Designing a minibinder for a Dyadobacter ArsR/SmtB transcription factor

The target is an ArsR/SmtB family transcription factor from Dyadobacter.

Target sequence: MEIKDFNRVSKALSDRNRVLMLIEAAKQEWIEYSDLLLTFNLSQPTISHHIKILRDAGLLVIKKDGTRIRCSLGYQVIDELNYYLQELVNQRPRRS

Starting binder sequence: SPEEELKRKQFMIFVKALLGIVGVIRAFANRRIGDLEEAERILKFLEKLEPTVKAEAPLADPPAYTAYQIFKEVLERLKND

Co-folded model of the target and the binder:
Amino acid sequence: MEIKDFNRVSKALSDRNRVLMLIEAAKQEWIEYSDLLLTFNLSQPTISHHIKILRDAGLLVIKKDGTRIRCSLGYQVIDELNYYLQELVNQRPRRS
Amino acid sequence: SPEEELKRKQFMIFVKALLGIVGVIRAFANRRIGDLEEAERILKFLEKLEPTVKAEAPLADPPAYTAYQIFKEVLERLKND
């Protein structure tokens, strides 16, 4: 994971509702966009804004299935971020 | 310098908070909600650093304080379900 990608992904995680939306998407292999509308007490434009940020970061994958819009967790980005963060934690501290 | 040490602390808090958040998400994705123990340990560690992060938040508006607050709120909310 490059630093530019890390900055984009970490900023996408810097909102309570976006994190909770990812958790909802993680509970199943996929959920419908309408499920997010029903679960969160937020306006449709606000939810659409959050979903765009998550999608642009690769944290949420959006697919059309006919007239249905399906959302799934971006497992690849989540796993890459997990590995990157664990590497950062395992670096030895440098004396200043 | 003390400024470099502060930046290192803030960055480590930021990284650990993000690791906690990612750990929670992955626990749900893997259907192992009982495996939130690592997230709990990370939160307990970060709570010891909260006075340091809180004292710096107005001056630095750092991502570390924001990520910590999100992690704490999310984990506490999920435990109350």

All structures and changes in binding described here come from computation, not measurement.

1. Q: The starting design is the current lead. What do the swaps L19P and R26L in its first helix do?

A: The mutant is predicted to bind far more weakly. Binder Leu19 rests against target Leu85 and Gln86, whereas proline makes no lasting contact. Leucine at 26 still touches target Ile78 but lacks arginine's salt bridge to Asp79 and hydrogen bond to Asn82. The binder also shifts, and its Phe14 and Val15 lose packing. Proline may distort the helix, though either swap could be responsible.

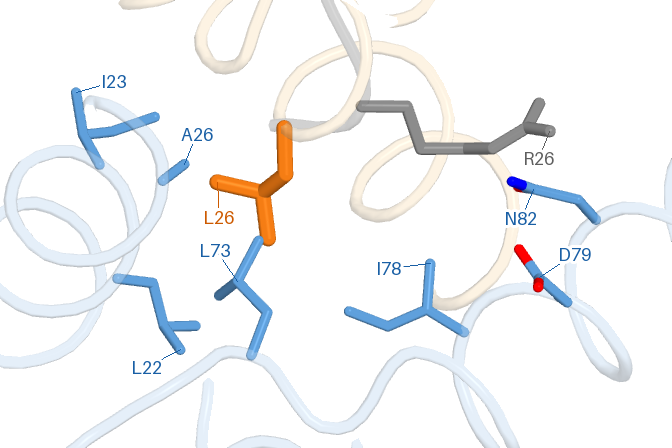
R26L, with the old side chain in gray, the new in orange, and target residues including Ile78, Asp79 and Asn82 in blue. In every panel, a dashed line is a polar contact in that particular model; a bond that most other predictions lack is treated as absent in the text.

2. Q: How does the binder fare with V15I in helix 1 and I70F in helix 3?

A: The modelled interface deteriorates sharply. Isoleucine at 15 meets target Leu85 and Leu88 just as valine does. Binder Ile70 lies against target Ser14, Asp15, Arg16 and Val19, but phenylalanine misses Val19, and packing on target Leu20 and Ile23 is lost elsewhere. The ring may fit this site poorly, although its effect is not isolated.

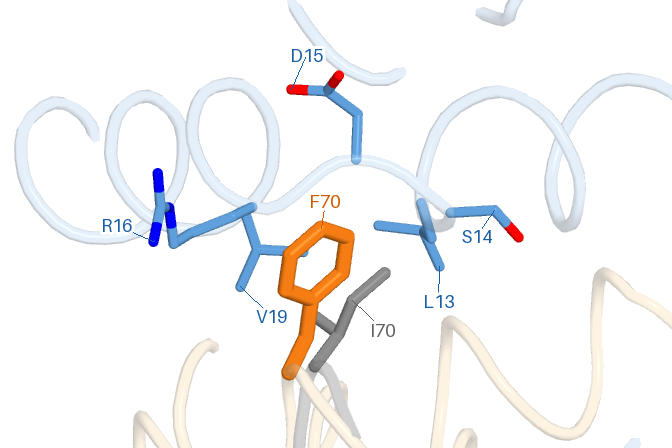
I70F beside target Ser14, Asp15, Arg16 and Val19.

3. Q: What follows from E5Y and F14Y, both in helix 1?

A: Predicted binding is about the same, so the current lead stays. Position 5 has no stable contact in either form. Binder Phe14 touches target Phe6 and Ser10; tyrosine gives up Phe6 and adds a hydrogen bond to Ser10. The new bond may simply offset the lost packing.

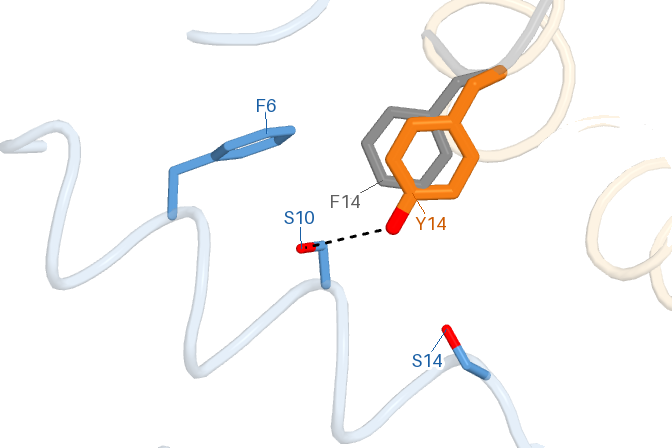
F14Y with target Phe6, Ser10 and Ser14.

4. Q: What happens when F11E is paired with I70L?

A: This mutant is predicted to bind more weakly. Binder Phe11, in helix 1, covers target Leu88, a hydrophobic contact that glutamate does not keep. Leucine at 70 retains isoleucine's partners, although binder Val74 parts from target Leu20. Either the new charge near a nonpolar patch or the altered branching at 70 could explain the decline.

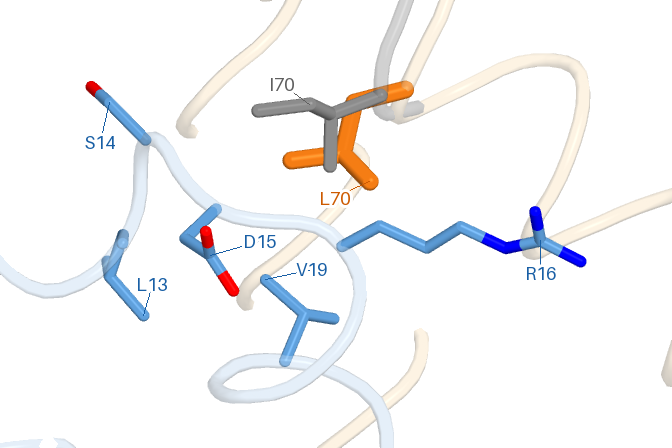
I70L against target Ser14, Asp15, Arg16 and Val19.

5. Q: What is the effect of V15F with I70D?

A: Much weaker binding is predicted. Phenylalanine at 15 keeps target Leu85 and Leu88 and adds Phe6, while binder Lys16 reaches target Val89. Aspartate at 70, however, only grazes target Ser14 and leaves the rest of isoleucine's site. A short, charged side chain probably replaces that hydrophobic packing badly, though the added bulk at 15 may also matter.

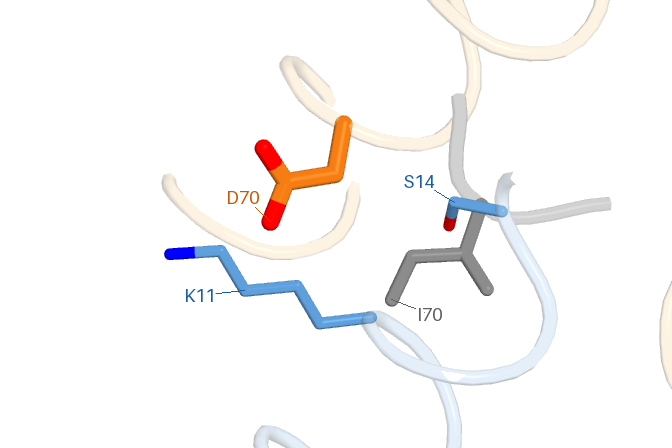
I70D near target Lys11 and Ser14, with the old binder laid onto the new pose.

6. Q: How do S1H, at the binder's N-terminus, and L18F, in helix 1, affect binding?

A: The modelled interface is about as good as before, and neither swap is kept. Position 1 does not engage the target. Binder Leu18 contacts target Phe6, Leu13 and Leu85, and phenylalanine trades Phe6 for Ser10 while holding the others. This site seems to have room for a larger hydrophobic residue.

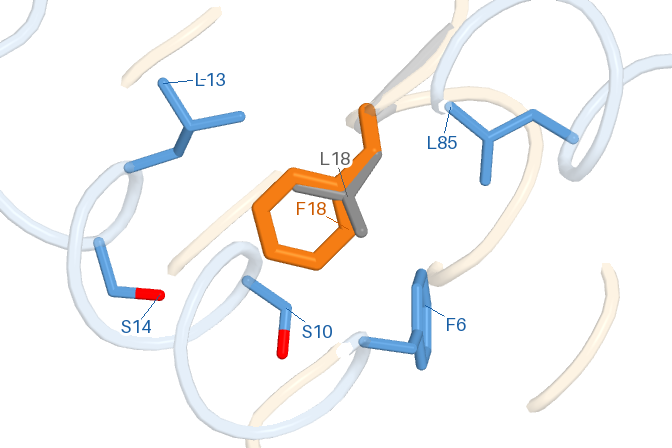
L18F among target Phe6, Ser10, Leu13 and Leu85.

7. Q: What about S1Y and L18I at the same positions?

A: Predicted binding again holds level. Tyrosine at 1 finds no regular partner. Isoleucine at 18 keeps target Leu13 and Leu85 but loses Phe6. Elsewhere, binder Val74 leaves target Leu20, and binder Arg77 comes near the similarly charged target Arg16. Position 18 appears to accept several hydrophobic shapes that reach both target leucines.

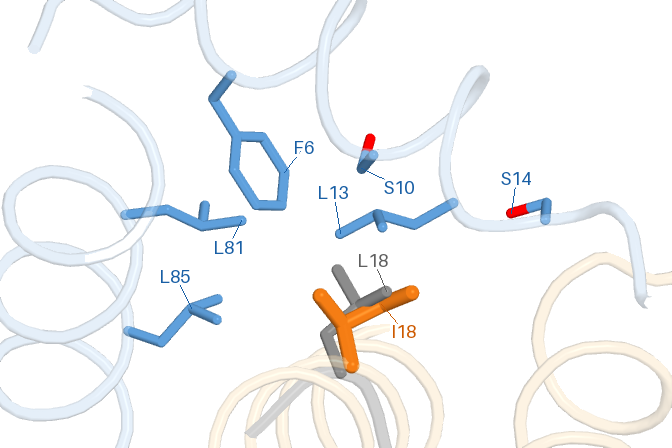
L18I with target Phe6, Leu13 and Leu85.

8. Q: Where do L18A and R26E take the design?

A: The modelled interface deteriorates. Alanine at 18 touches target Leu85 but no longer reaches Phe6 or Leu13. Glutamate at 26 stays on target Ile78, loses Asn82, and puts a negative charge beside Asp79 where arginine forms a salt bridge. Lost packing and charge repulsion are both plausible causes, and this mutant cannot separate them.

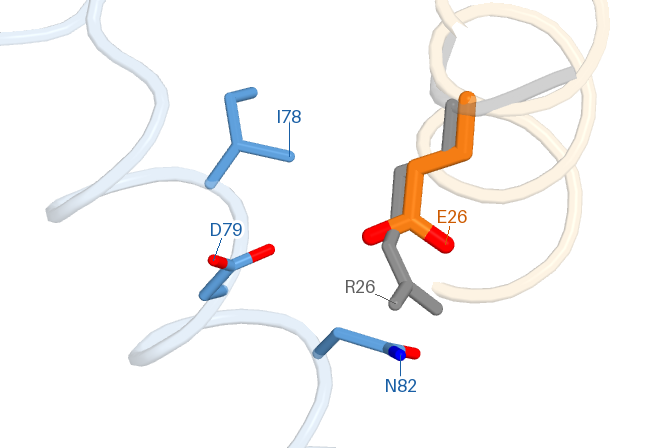
R26E beside target Ile78, Asp79 and Asn82.

9. Q: How does a mutant with V22A and R26K, a helical turn apart, compare?

A: It is predicted to bind about as tightly as the current lead, which stays. Binder Val22 sits against target Leu81 and Asn82, while alanine only brushes Ile78 and Leu81. Lysine at 26 preserves the packing on target Ile78 and Asn82 and the salt bridge to Asp79, but not the hydrogen bond to Asn82. That bond therefore looks dispensable, and a small residue seems acceptable at 22.

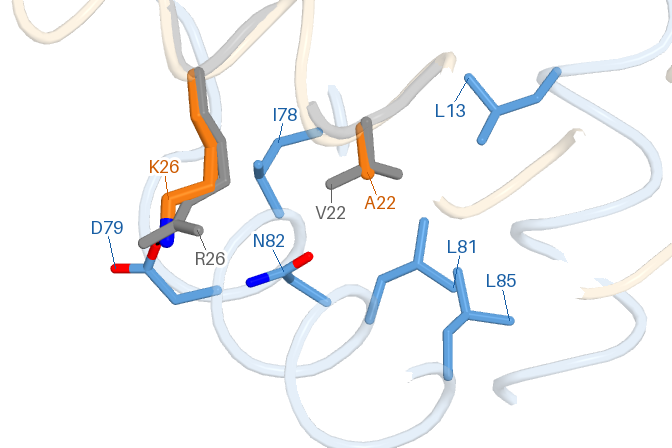
R26K and V22A with target Ile78, Asp79, Leu81 and Asn82.

10. Q: What comes of V22W and I25R in helix 1?

A: Predicted binding is far weaker, and the mutant cannot be placed reliably on the target, so its contacts are unknown. In the current lead, Val22 meets target Leu81 and Asn82, and Ile25 nestles among target Leu22, Leu73 and Ile78. Tryptophan may be too large for the first site, and arginine would bring a charge into the hydrophobic second.

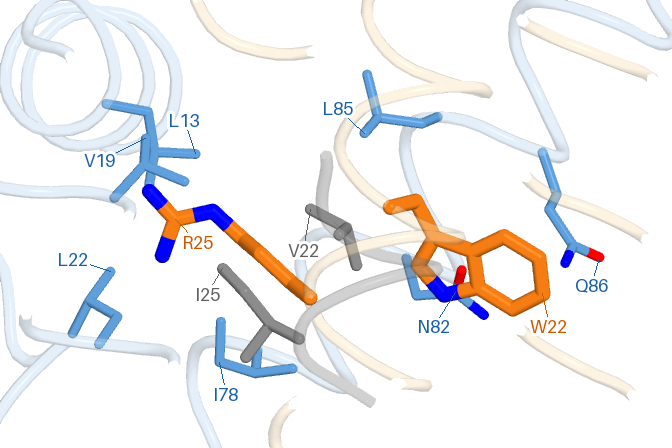
V22W and I25R laid onto the earlier design's pose, near target Leu22, Ile78 and Asn82.

11. Q: What do R26P in helix 1 and E73D in helix 3 do together?

A: They give weaker predicted binding. Proline at 26 just skims target Tyr75 and Ile78, with no link to Asp79 or Asn82, and the binder's nearby Val24 and Ala29 lose their packing. Aspartate at 73 maintains glutamate's salt bridge to target Arg16. This points toward the proline, which can also disrupt a helix, without proving it the cause.

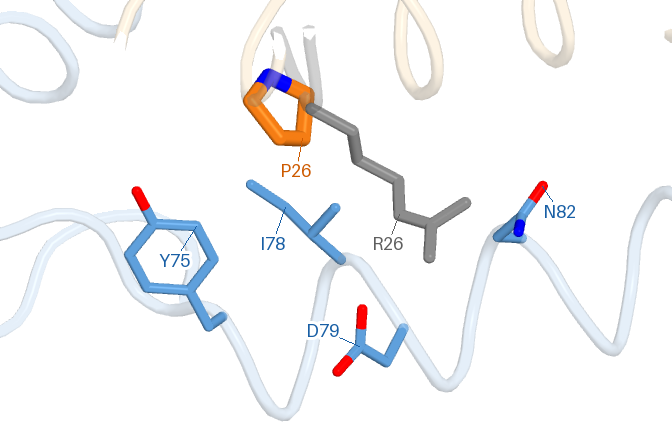
R26P near target Tyr75, Ile78, Asp79 and Asn82.

12. Q: How does the binder respond to E5Q and F11L?

A: There is no appreciable change in predicted binding, and the swaps are set aside. Position 5 remains out of contact, and leucine at 11 loses phenylalanine's hold on target Leu88. That contact seems unnecessary, suggesting that the decline in mutant 4 owes more to glutamate itself or to I70L.

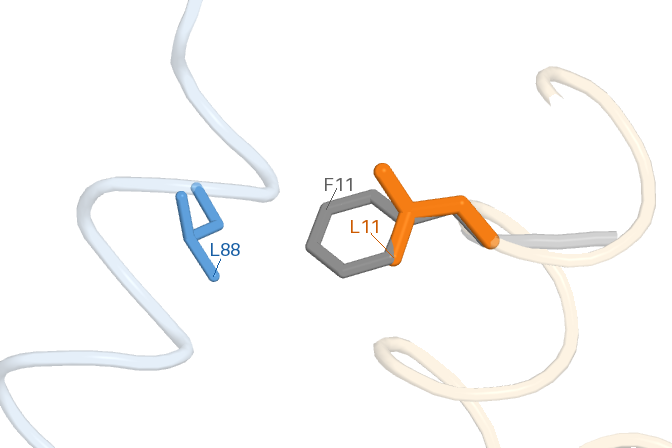
F11L with target Leu88.

13. Q: What results from S1T and I70K?

A: The modelled interface deteriorates greatly. Threonine at 1, like serine, has no lasting partner. Lysine at 70 abandons isoleucine's site on target Ser14, Asp15, Arg16 and Val19. Further along helix 3, binder Val74 loses target Val19 and binder Arg77 loses target Leu20. Since other swaps at position 1 are tolerated, I70K is the likelier cause, perhaps through lost packing and repulsion from target Arg16.

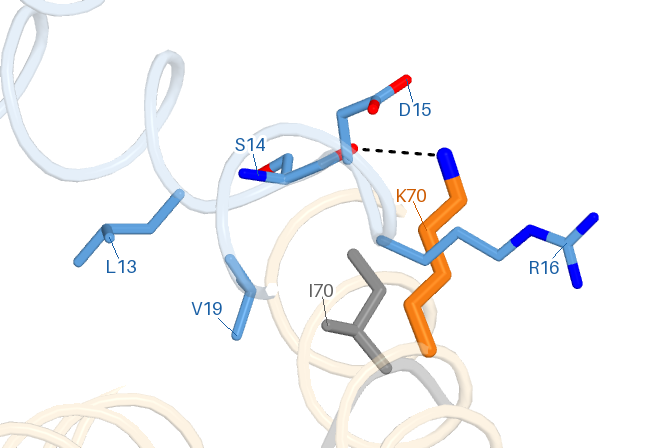
I70K with target Ser14, Asp15, Arg16 and Val19.

14. Q: How do V22F and A29L in helix 1 turn out?

A: The mutant is predicted to bind much more weakly. Phenylalanine at 22 keeps target Leu81, drops Asn82, and reaches Val9, Leu13, Leu59, Ile78 and Leu85. Leucine at 29 adds target Leu73 to alanine's contact with Tyr75. Yet binder Ile25 and Arg26 both lose target Ile78, and binder Val24 loses target Ile23. The larger side chains may displace their neighbours, so touching more of the target need not mean fitting it better.

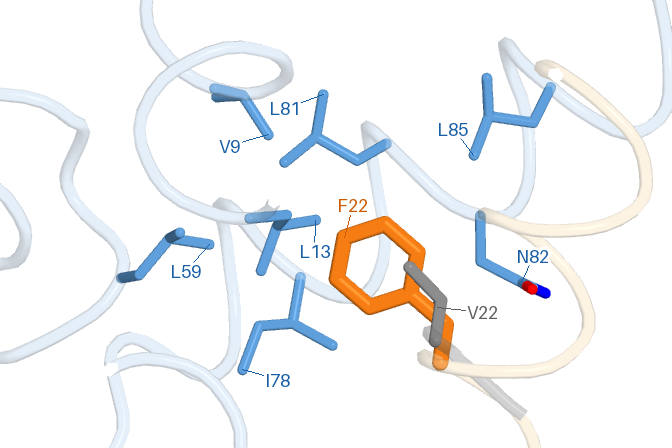
V22F among target Val9, Leu13, Leu59, Ile78, Leu81 and Leu85.

15. Q: What happens with R32G in helix 1 and I42T in helix 2?

A: The modelled interface improves, and this mutant becomes the current lead. Neither position holds a target contact before or after. Elsewhere, binder Leu18 gains target Ser10 and binder Ala29 gains target Ala26. Binder Val74 moves from target Val19 and Leu20 to Ile23, which binder Val24 releases. The helices may settle differently, but the contacts do not clearly explain the gain.

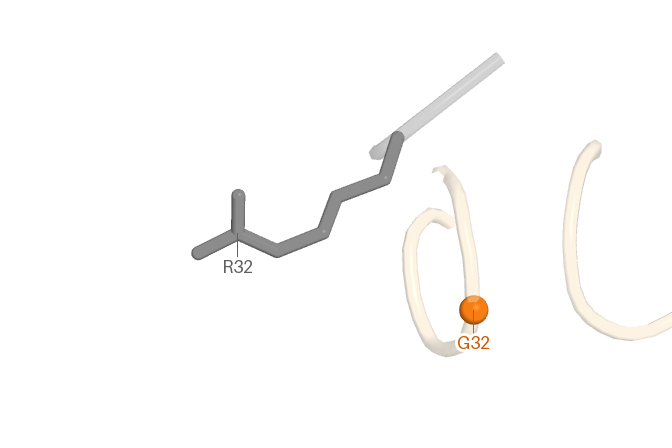
R32G, with the old binder laid onto the new pose and no target residue close enough to draw.

16. Q: What do R26K and F28Y do in helix 1 of this current lead?

A: Predicted binding is essentially unchanged, so neither is carried forward. Lysine at 26 keeps target Ile78 and the salt bridge to Asp79, though it loses Asn82. Tyrosine at 28 lies against target Ile23 and Lys27 as phenylalanine does. Conserving the charge at one site and the ring at the other appears sufficient.

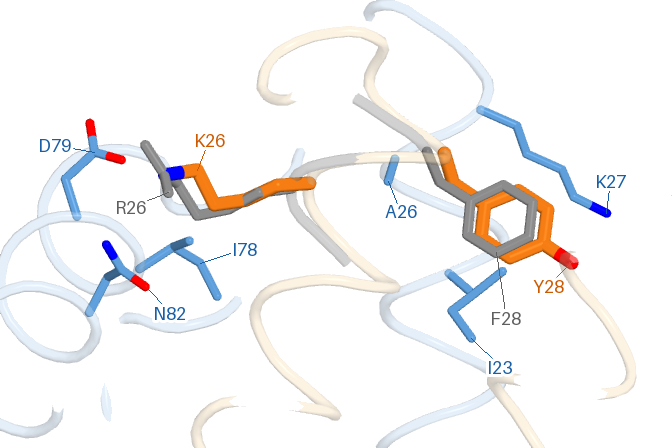
R26K and F28Y with target Ile23, Lys27, Ile78 and Asp79.

17. Q: What is the effect of N30L in helix 1 and R77K in helix 3?

A: The mutant is predicted to bind more tightly and becomes the current lead. Position 30 makes no sustained contact either way. Binder Arg77 touches target Leu20 but sits near the positive target Arg16; lysine keeps Leu20 without that close approach. Binder Phe11 also gains target Phe6, while binder Ala29 loses target Ala26. Reduced repulsion may help, as may leucine's preference for helices, but neither swap is tested alone.

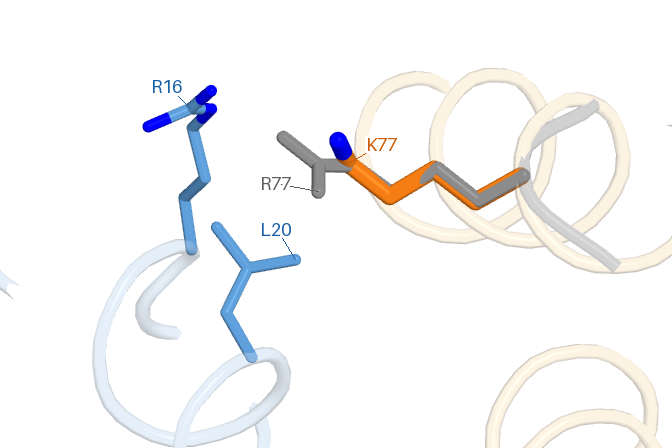
R77K beside target Arg16 and Leu20.

The best design overall is mutant 17, which carries N30L, R32G, I42T and R77K and is predicted to bind far more tightly than the start.

Final binder sequence: SPEEELKRKQFMIFVKALLGIVGVIRAFALRGIGDLEEAERTLKFLEKLEPTVKAEAPLADPPAYTAYQIFKEVLEKLKND

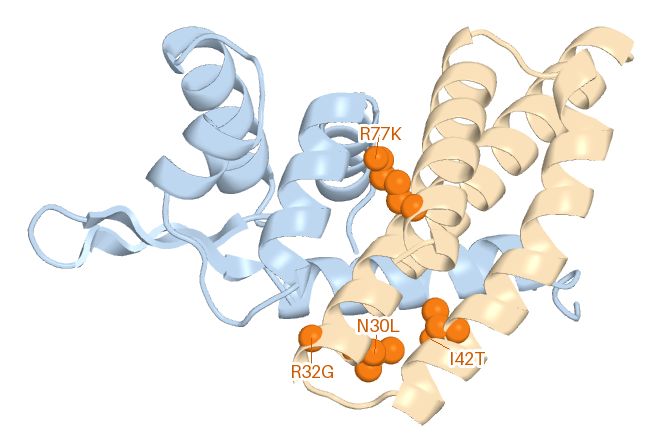
The final complex, with the target in pale blue, the binder in pale orange, and side chains that differ from the start as orange spheres.

For this target, the predictions favor a largely hydrophobic face on binder helices 1 and 3, supported by salt bridges. On helix 1, binder Val15, Leu18 and Leu19 gather around target Leu85, and binder Ile25 fills the patch formed by target Leu22, Leu73 and Ile78. Position 18 accepts leucine, isoleucine or phenylalanine, 22 suits valine or alanine, and 14 and 28 take phenylalanine or tyrosine. Position 26 favors arginine or lysine opposite target Asp79.

On helix 3, the predictions favor isoleucine at 70: every mutant replacing it fares worse, though each carries a second swap. An acidic residue at 73 pairs with target Arg16, and lysine at 77 covers target Leu20 without crowding that arginine. Positions outside the interface also deserve attention, since both improving mutants include them. The paired swaps suggest avoiding proline within helix 1, large rings at 22, charge at 25 or 70, and a negative side chain at 26.